# Designing a minibinder against bS6: a worked example

The target is small ribosomal subunit protein bS6, from the Bacteroidota/Chlorobiota group.

Target sequence: MAQKYQYELTYVISGVVKQNQVDDIVRKVNHLIESNDGDVLEVDEWGNQRLAYEIDRKRSGYYVNMYFQAPGELVPRLERELDINDDVLRYLTLRMDAKMRRHYEQRKKRRAQEAAEEEAADESDEE

Starting binder, the first template: MEEEEEKEIEKFLDELAEDLKDYSEEERIRILRKVREKFFEKYPSLELQKEFKFFMVAVIYAN

Modelled complex:
């Protein structure tokens, strides 16, 4: 009987690969999760980033932030796949505790509200 | 004052990154999870919270 947990994964893909290769990596990660009794909850591709502040003097890269639910034993497999991929520069997997889950749900509500407000404004402007 | 707040946040993150250089990767993760909780409570802005998530990944693997 496998216990499932929620996770936040952030990973960074090399900035020298093309968008098609980025898309393939993202699909492979999502497929690995869903093929192993997991569920992808949200994928937020932040794209090529440098932090706006000078606190991050690190290489630019294509950043992906995502949330998923899976049995705990998936995580080492997923991290192994990220480790062996030369195009993935780094990653951080965090198992979500109660506070992170609460923040995630609050964030979802705020994003949904903002999207609804944006959609209403666009309709007013008569695209 | 939003501009003054941004400068305070930038200074805080710079000092935090410097302080974390003395810790192991595992300890940096533990510390940053706790700081993240407080940061998200203090700053409800989704944009600032996204910036902190970037900061976490960058700092944990900076060395």
């Amino acid at each position: 009987m496998a216990q499932k947990y929620q996770y936040e994964l952030t990973y960074v893909i090399s900035g020298v690969v093309k968008q098609n290769q980025v898309d393939d990596i993202v699909r492979k990660v999502n497929h690995l999760i869903e093929s192993n009794d997991g569920d992808v909850l949200e994928v937020d591709e932040w794209g090529n980033q440098r932090l706006a502040y000078e606190i991050d003097r690190k290489r630019s890269g294509y950043y992906v932030n995502m949330y998923f639910q899976a049995p705990g034993e998936l995580v080492p497999r997923l991290e192994r796949e990220l480790d062996i991929n030369d195009d993935v520069l780094r990653y951080l997997t965090l198992r979500m505790d109660a506070k992170m889950r609460r923040h995630y749900e609050q964030r979802k509500k705020r994003r949904a509200q903002e999207a609804a407000e944006e959609e209403a404004a666009d309709e007013s402007d008569e695209e | 004052m939003e501009e003054e707040e941004e400068k305070e946040i930038e200074k805080f993150l710079d000092e935090l990154a410097e302080d974390l250089k003395d810790y192991s990767e595992e300890e940096r993760i533990r510390i940053l999870r706790k700081v993240r909780e407080k940061f998200f409570e203090k700053y409800p802005s989704l944009e600032l919270q996204k910036e902190f998530k970037f900061f976490m990944v960058a700092v944990i693997y900076a060395n």

Every structure and every verdict here is computed: candidates are ranked by how good their interfaces look in predicted structures, and nothing has been measured in a laboratory.

## 1. K50→L and M56→W

Problem: Both mutations fall on the binder's helix 3. In the template, K50 lies against the target's W46, and M56 against the target's L92. Can leucine and tryptophan take over?

Solution: The candidate ranks far lower, so the template stays. The model no longer places the complex with confidence, leaving no new contacts to interpret. One possible reason is that leucine lacks the positive charge that lysine can offer an aromatic ring, but the two mutations are not separated.

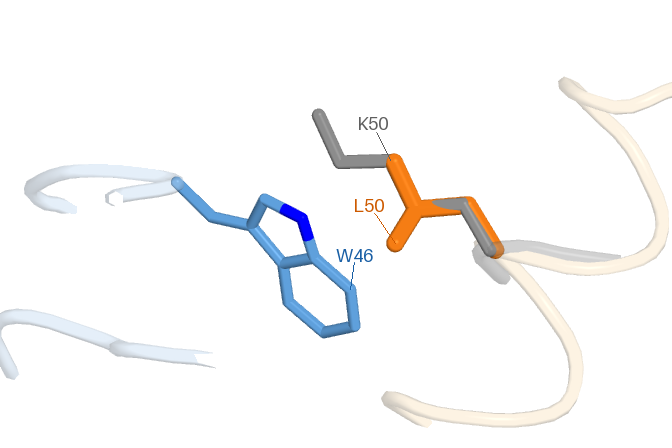
K50→L beside the target's W46, with the variant laid onto the earlier design's pose; old side chain gray, new one orange, target residues blue. In every panel, a dashed line is a polar contact in that particular model; the description keeps to bonds found in a majority of the models.

## 2. I29→Y and S45→A

Problem: I29, on helix 2, rests on the target's L92. S45, in the loop before helix 3, only comes near the target's R110. What happens if the first gains a ring and a hydroxyl while the second loses its hydroxyl?

Solution: The pair is predicted to be strongly deleterious, and the template is kept. Again the predicted pose loses its certainty. Tyrosine may bring unwanted bulk and polarity to a greasy contact, though the serine change could also contribute.

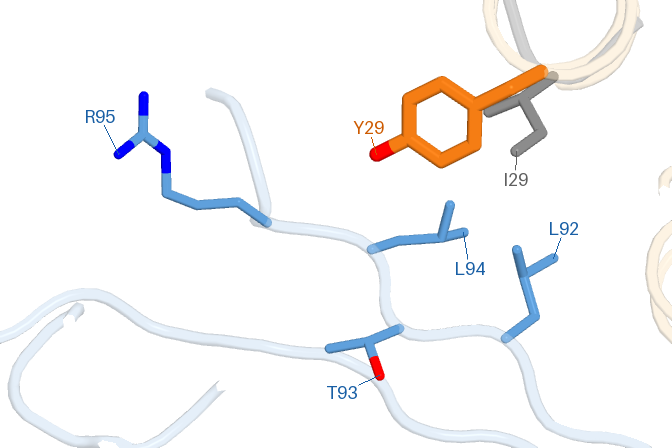
I29→Y with the target's L92, T93, L94 and R95.

## 3. E51→M and I60→V

Problem: Both residues are on helix 3. E51 hovers near the target's L51, A52 and Y53 without a firm contact, while I60 sits against the target's L92. Does a less polar residue at 51, with a slightly smaller one at 60, help?

Solution: This candidate ranks higher and becomes the new template. V60 keeps the contact with L92, and M51 has no steady contact at all. The contacts do not explain the gain, and neither mutation can claim it alone.

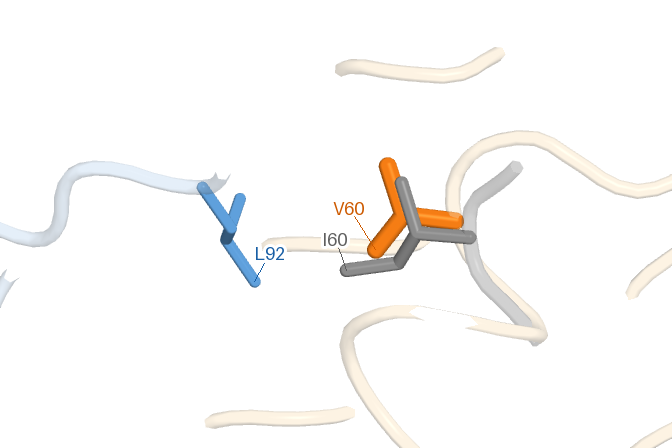
I60→V with the target's L92.

## 4. E37→G and Q49→F

Problem: On helix 2, E37 forms a salt bridge with the target's K99 but also lies close to the like-charged D97. On helix 3, Q49 has no steady target contact. Is it better to remove the first side chain and make the second aromatic?

Solution: The modelled interaction gets much weaker, and the template is unchanged. F49 does reach the target's W46, but G37 is merely near K99, and the binder's K53 trades its hydrogen bond to Y67 for one to T10. Glycine has no side chain with which to hold K99, a likely part of the loss.

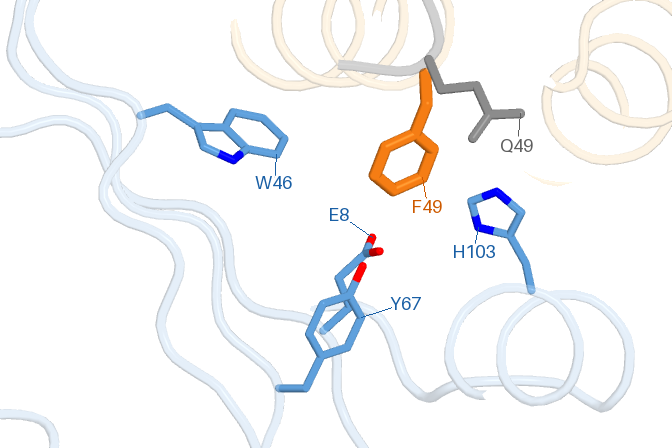
Q49→F with the target's E8, W46, Y67 and H103.

## 5. L13→F and A17→K

Problem: Helix 1 meets the target through L13, which touches Y53, and A17, which touches I55. How much depends on these two small contacts?

Solution: The change is predicted to be neutral, so the template stays. F13 has no steady contact and K17 only approaches Y53; the binder's V57 also lets go of the target's R90. Since these losses cost so little, this edge of the interface probably contributes modestly.

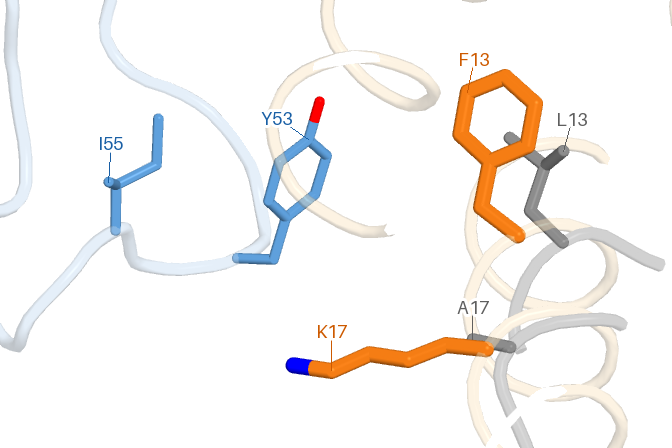
L13→F and A17→K with the target's Y53 and I55.

## 6. I29→F and L46→W

Problem: I29 on helix 2 touches the target's L92, and L46 at the start of helix 3 touches its R110. Would larger aromatic rings cover more of the surface?

Solution: The candidate ranks lower, and the template holds. F29 reaches both L92 and L94, W46 shifts to R107, and the binder's M56 also gains L94. More contact does not mean a better prediction here; the rings may simply be too bulky, but the contacts do not settle it.

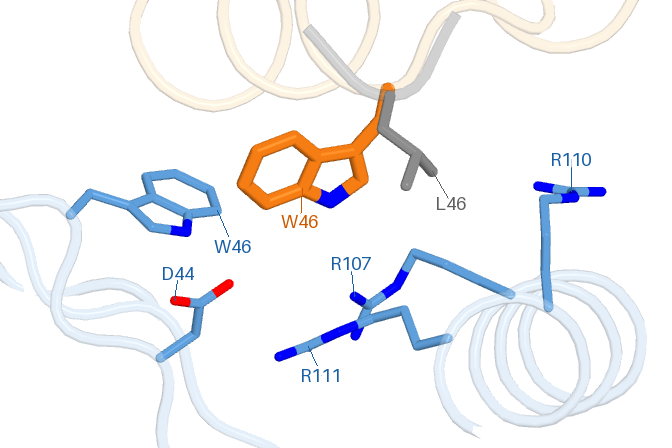
L46→W with the target's D44, W46, R107, R110 and R111.

## 7. D14→N and Y61→F

Problem: D14, on helix 1, is only near the target's Y53. Y61, in the tail after helix 3, makes a side-chain hydrogen bond to the backbone of the target's Y91. Is that bond essential?

Solution: Predicted effect: neutral. The template is not replaced. N14 stays loosely near Y53, while F61 loses the hydrogen bond but lies against R90 and Y91. The ring's contacts may make up for the missing hydroxyl.

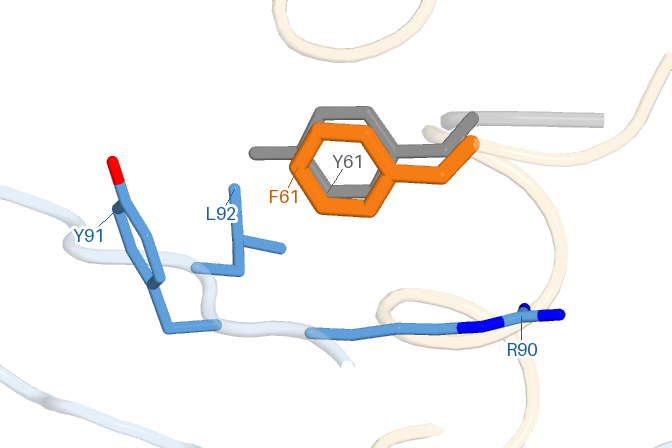
Y61→F with the target's R90, Y91 and L92.

## 8. Q49→K and K50→L

Problem: These neighbours on helix 3 differ in role: Q49 has no steady target contact, and K50 lies against the target's W46. What if the positive charge moves from 50 to 49?

Solution: The candidate falls far below the template, which is retained. The model cannot settle on a pose, so no contacts can be compared. As with the earlier K50→L pair, losing lysine's charge beside W46 may matter, but Q49→K is a second suspect.

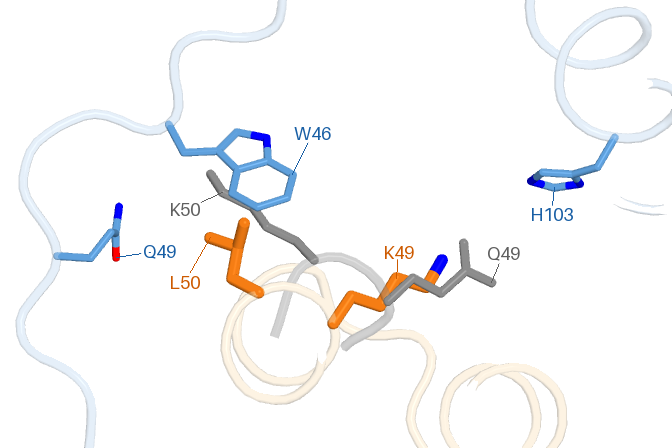
Q49→K and K50→L with the target's W46, Q49 and H103.

## 9. K50→V and V60→I

Problem: K50 touches the target's W46, and V60 touches its L92. Here 50 becomes a short greasy residue while 60 returns to the starting isoleucine. Are the same contacts enough?

Solution: The modelled interaction gets weaker, so the template remains. V50 still touches W46 and I60 still touches L92. Around them, the binder's K53 swaps W46 for E8, F54 swaps Q49 for T10, and A58 gains I55. Valine's missing charge is a plausible cause, but the return to isoleucine may share the blame.

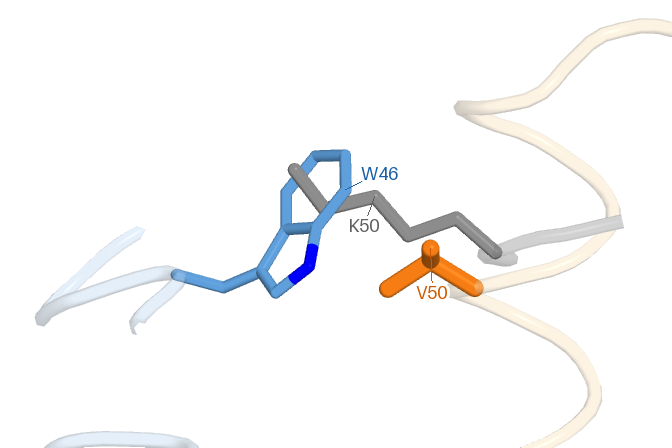
K50→V with the target's W46.

## 10. L13→M and F54→I

Problem: L13, on helix 1, touches the target's Y53. F54, on helix 3, sits among the target's W46, Q49 and Y63. Can a smaller, ringless side chain fill that central spot?

Solution: It ranks higher, and this candidate is the next template. I54 keeps all three contacts, M13 is only near Y53, and the binder's Q49 now touches the target's H103. Isoleucine may fit the greasy site with less crowding, though L13→M comes along with it.

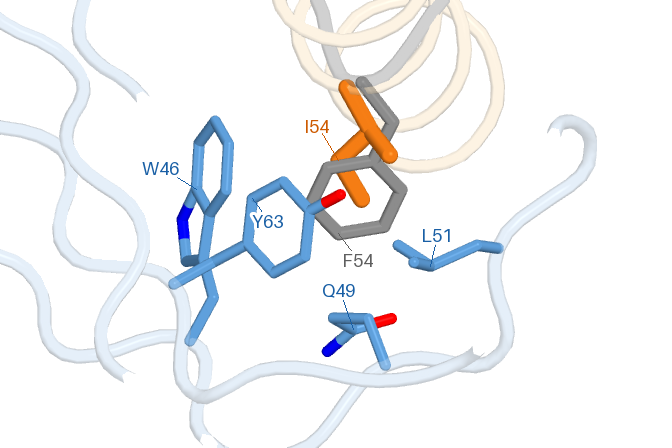
F54→I with the target's W46, Q49, L51 and Y63.

## 11. R33→W and M56→Y

Problem: On helix 2, R33 forms a salt bridge with the target's D97 and hydrogen-bonds to the backbone of R95. On helix 3, M56 touches L92. Can two aromatic residues replace them?

Solution: The pair is predicted to be severely deleterious, and the template stands. No trustworthy pose remains. Tryptophan cannot form a salt bridge with D97, which probably hurts, but tyrosine at 56 is not tested separately.

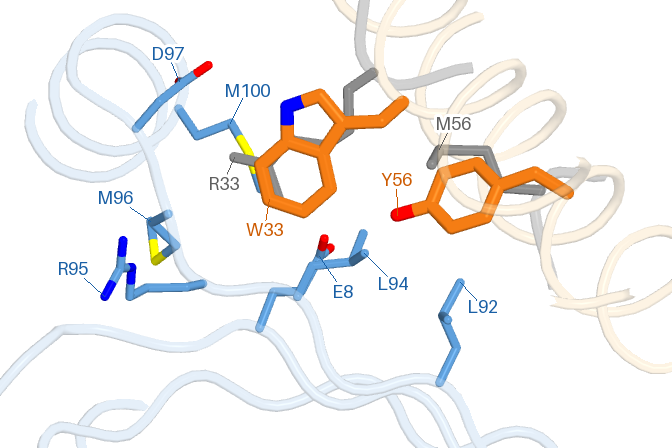
R33→W and M56→Y with the target's E8, L92, L94, R95, M96, D97 and M100.

## 12. L46→M and F55→V

Problem: Both sit on helix 3. L46 touches the target's R107 and R110, and F55 touches its Y53. Do other greasy side chains serve as well?

Solution: The candidate ranks lower, leaving the template in place. M46 moves to R110 and R111, while V55 only nears I55. The binder's M56 gains L94, but the backbone hydrogen bond from A58 to R90 disappears. Valine is smaller and has no ring to offer Y53, a likely contributor.

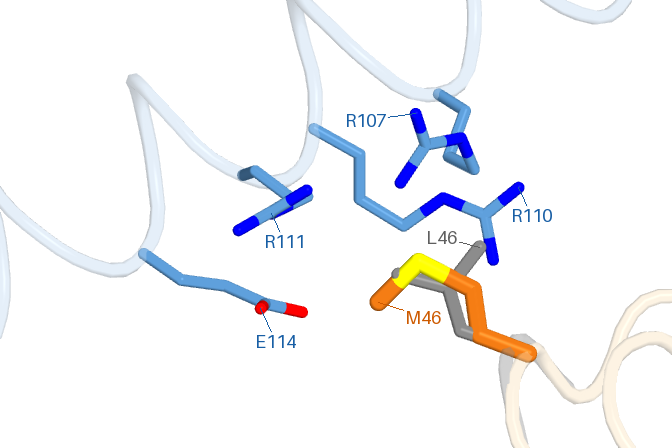
L46→M with the target's R107, R110, R111 and E114.

## 13. F40→S and K53→D

Problem: F40, on helix 2, rests on the target's H103. K53, on helix 3, forms a salt bridge with E8, hydrogen-bonds to Y67 and touches W46, despite the like-charged R107 nearby. What does reversing its charge do?

Solution: The modelled interaction becomes far weaker, and the template is kept. D53 gains a salt bridge with R107 but now faces E8 with the same charge; S40 is merely near H103, and A58 loses its backbone hydrogen bond to R90. Repulsion from E8 probably outweighs the new bridge, with the lost phenylalanine as a possible second cost.

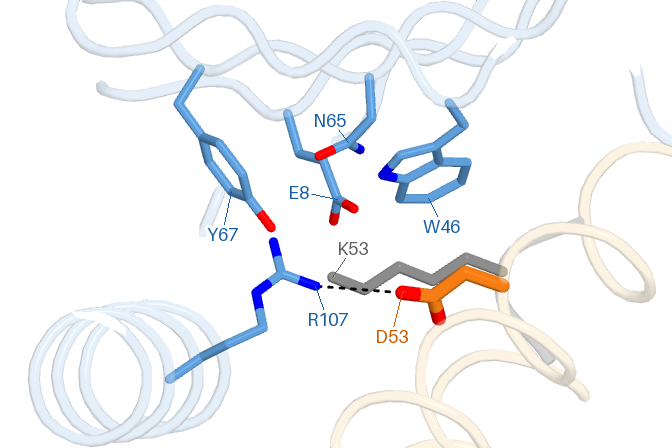
K53→D with the target's E8, W46, N65, Y67 and R107.

## 14. E25→P and E37→F

Problem: Both are on helix 2. E25 has no steady target contact. E37 pairs with the target's K99 but sits near the like-charged D97. Is an aromatic ring a better choice at 37?

Solution: This candidate is predicted to be beneficial and takes over as the template. F37 lies against K99, R102 and H103, and the binder's E41 gains a salt bridge with R102 and a hydrogen bond to H103. In exchange, Q49 loses H103 and V57 loses R90. Removing a negative charge near D97 may help, though E25→P is not ruled out as a contributor.

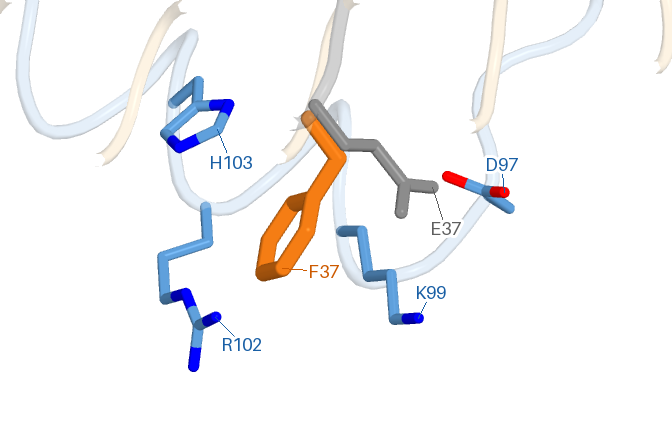
E37→F with the target's D97, K99, R102 and H103.

## 15. E41→I and K53→N

Problem: E41, on helix 2, now holds the target's R102 and H103. K53, on helix 3, holds E8 and Y67 and touches W46. Can uncharged residues stand in for both?

Solution: The candidate ranks far lower, so the template is unchanged. I41 has no steady contact and N53 keeps only W46. The binder's R33 gains L94 and L46 gains R111, while F37 loses H103. Both mutations give up salt bridges, a likely reason for the drop.

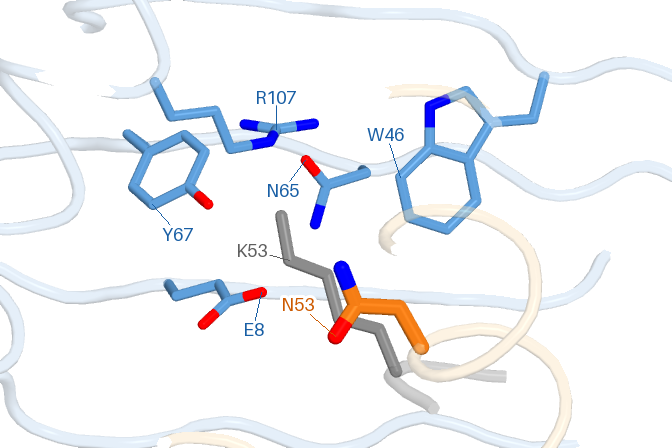
K53→N with the target's E8, W46, N65, Y67 and R107.

## 16. K53→G and I54→N

Problem: On helix 3, K53 supplies the polar contacts to E8 and Y67, and its neighbour I54 fills the site formed by W46, Q49 and Y63. What if one loses its side chain and the other turns polar?

Solution: The double change is predicted to be strongly deleterious, and the template survives. G53 is only near W46. N54 touches L51 and Y63 and hydrogen-bonds to Y63, but no longer touches W46 or Q49. V57 regains R90, while E41 loses its salt bridge with R102. The missing lysine charge and a polar group in a greasy site probably both hurt.

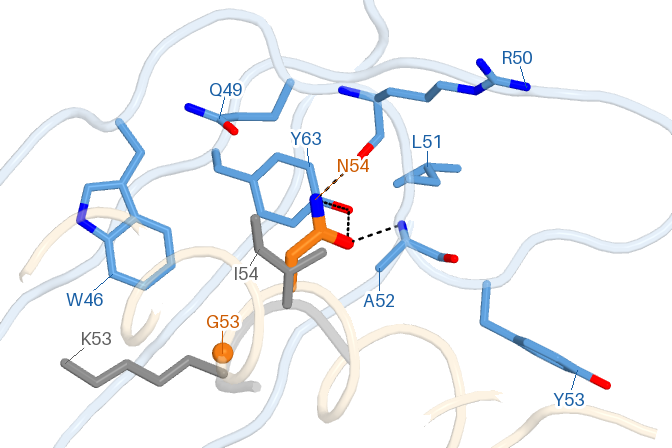
K53→G and I54→N with the target's W46, Q49, R50, L51, A52, Y53 and Y63.

## 17. R36→K and E41→K

Problem: Both are on helix 2. R36 forms a salt bridge with the target's E8, and E41 binds R102 and H103. Does it matter which positive residue sits at 36, or which charge at 41?

Solution: The candidate ranks lower, and the template is retained. K36 keeps its salt bridge, but K41 has no steady contact. Q49 regains its hydrogen bond to H103, while F37 loses touch with H103. A positive charge at 41 is poorly matched to R102, the likelier source of the loss.

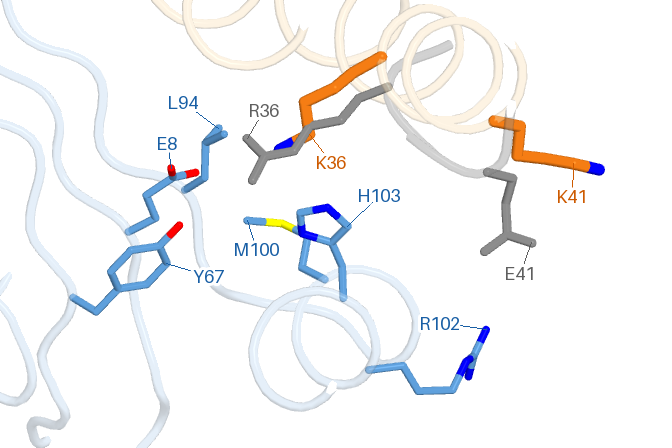
R36→K and E41→K with the target's E8, Y67, L94, M100, R102 and H103.

## The best design and what this target wants

The overall best is the template from the E25→P and E37→F candidate, which also carries E51→M, I60→V, L13→M and F54→I. It is predicted to rank far above the starting binder.

Final sequence: MEEEEEKEIEKFMDELAEDLKDYSPEERIRILRKVRFKFFEKYPSLELQKMFKIFMVAVVYAN

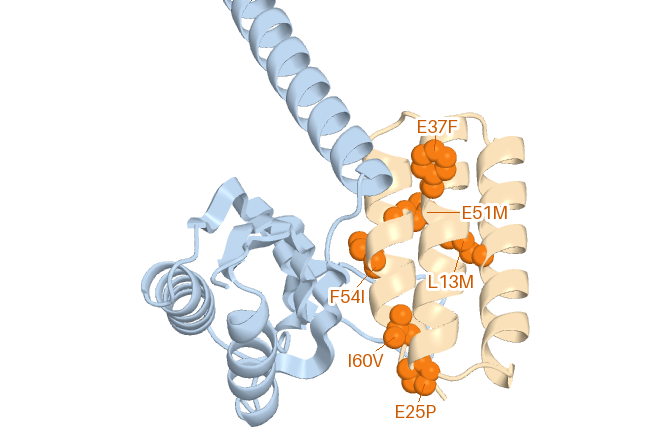
The whole final complex, target pale blue and binder pale orange, with the side chains that differ from the start as orange spheres.

The predictions favor a binder that matches bS6's charges around a greasy core. On helix 3, K53 looks central: it answers the target's E8 and Y67, and every replacement tried (aspartate, asparagine, glycine) ranks far lower, always with a partner mutation. K50 beside W46 also looks best as lysine, since leucine and valine both fare worse in their pairs. On helix 2, R33 suits D97, a positive residue at 36 suits E8, and a glutamate at 41 suits R102 and H103.

The greasy positions need the right size as well as the right polarity. Isoleucine appears to suit 54, among W46, Q49 and Y63, where asparagine does not. Against L92, keep I29 and M56 rather than aromatic residues; valine or isoleucine at 60 remains an open choice. Leucine at 46 and phenylalanine at 40 and 55 are also worth keeping, and phenylalanine at 37 looks promising beside K99, R102 and H103.

Avoid negative charge facing E8, positive charge facing R102, and extra bulk added only to gain contacts. Helix 1 and position 61 seem more forgiving. Because all these mutations are tested in pairs, each lesson is a lead to test singly, not a settled rule.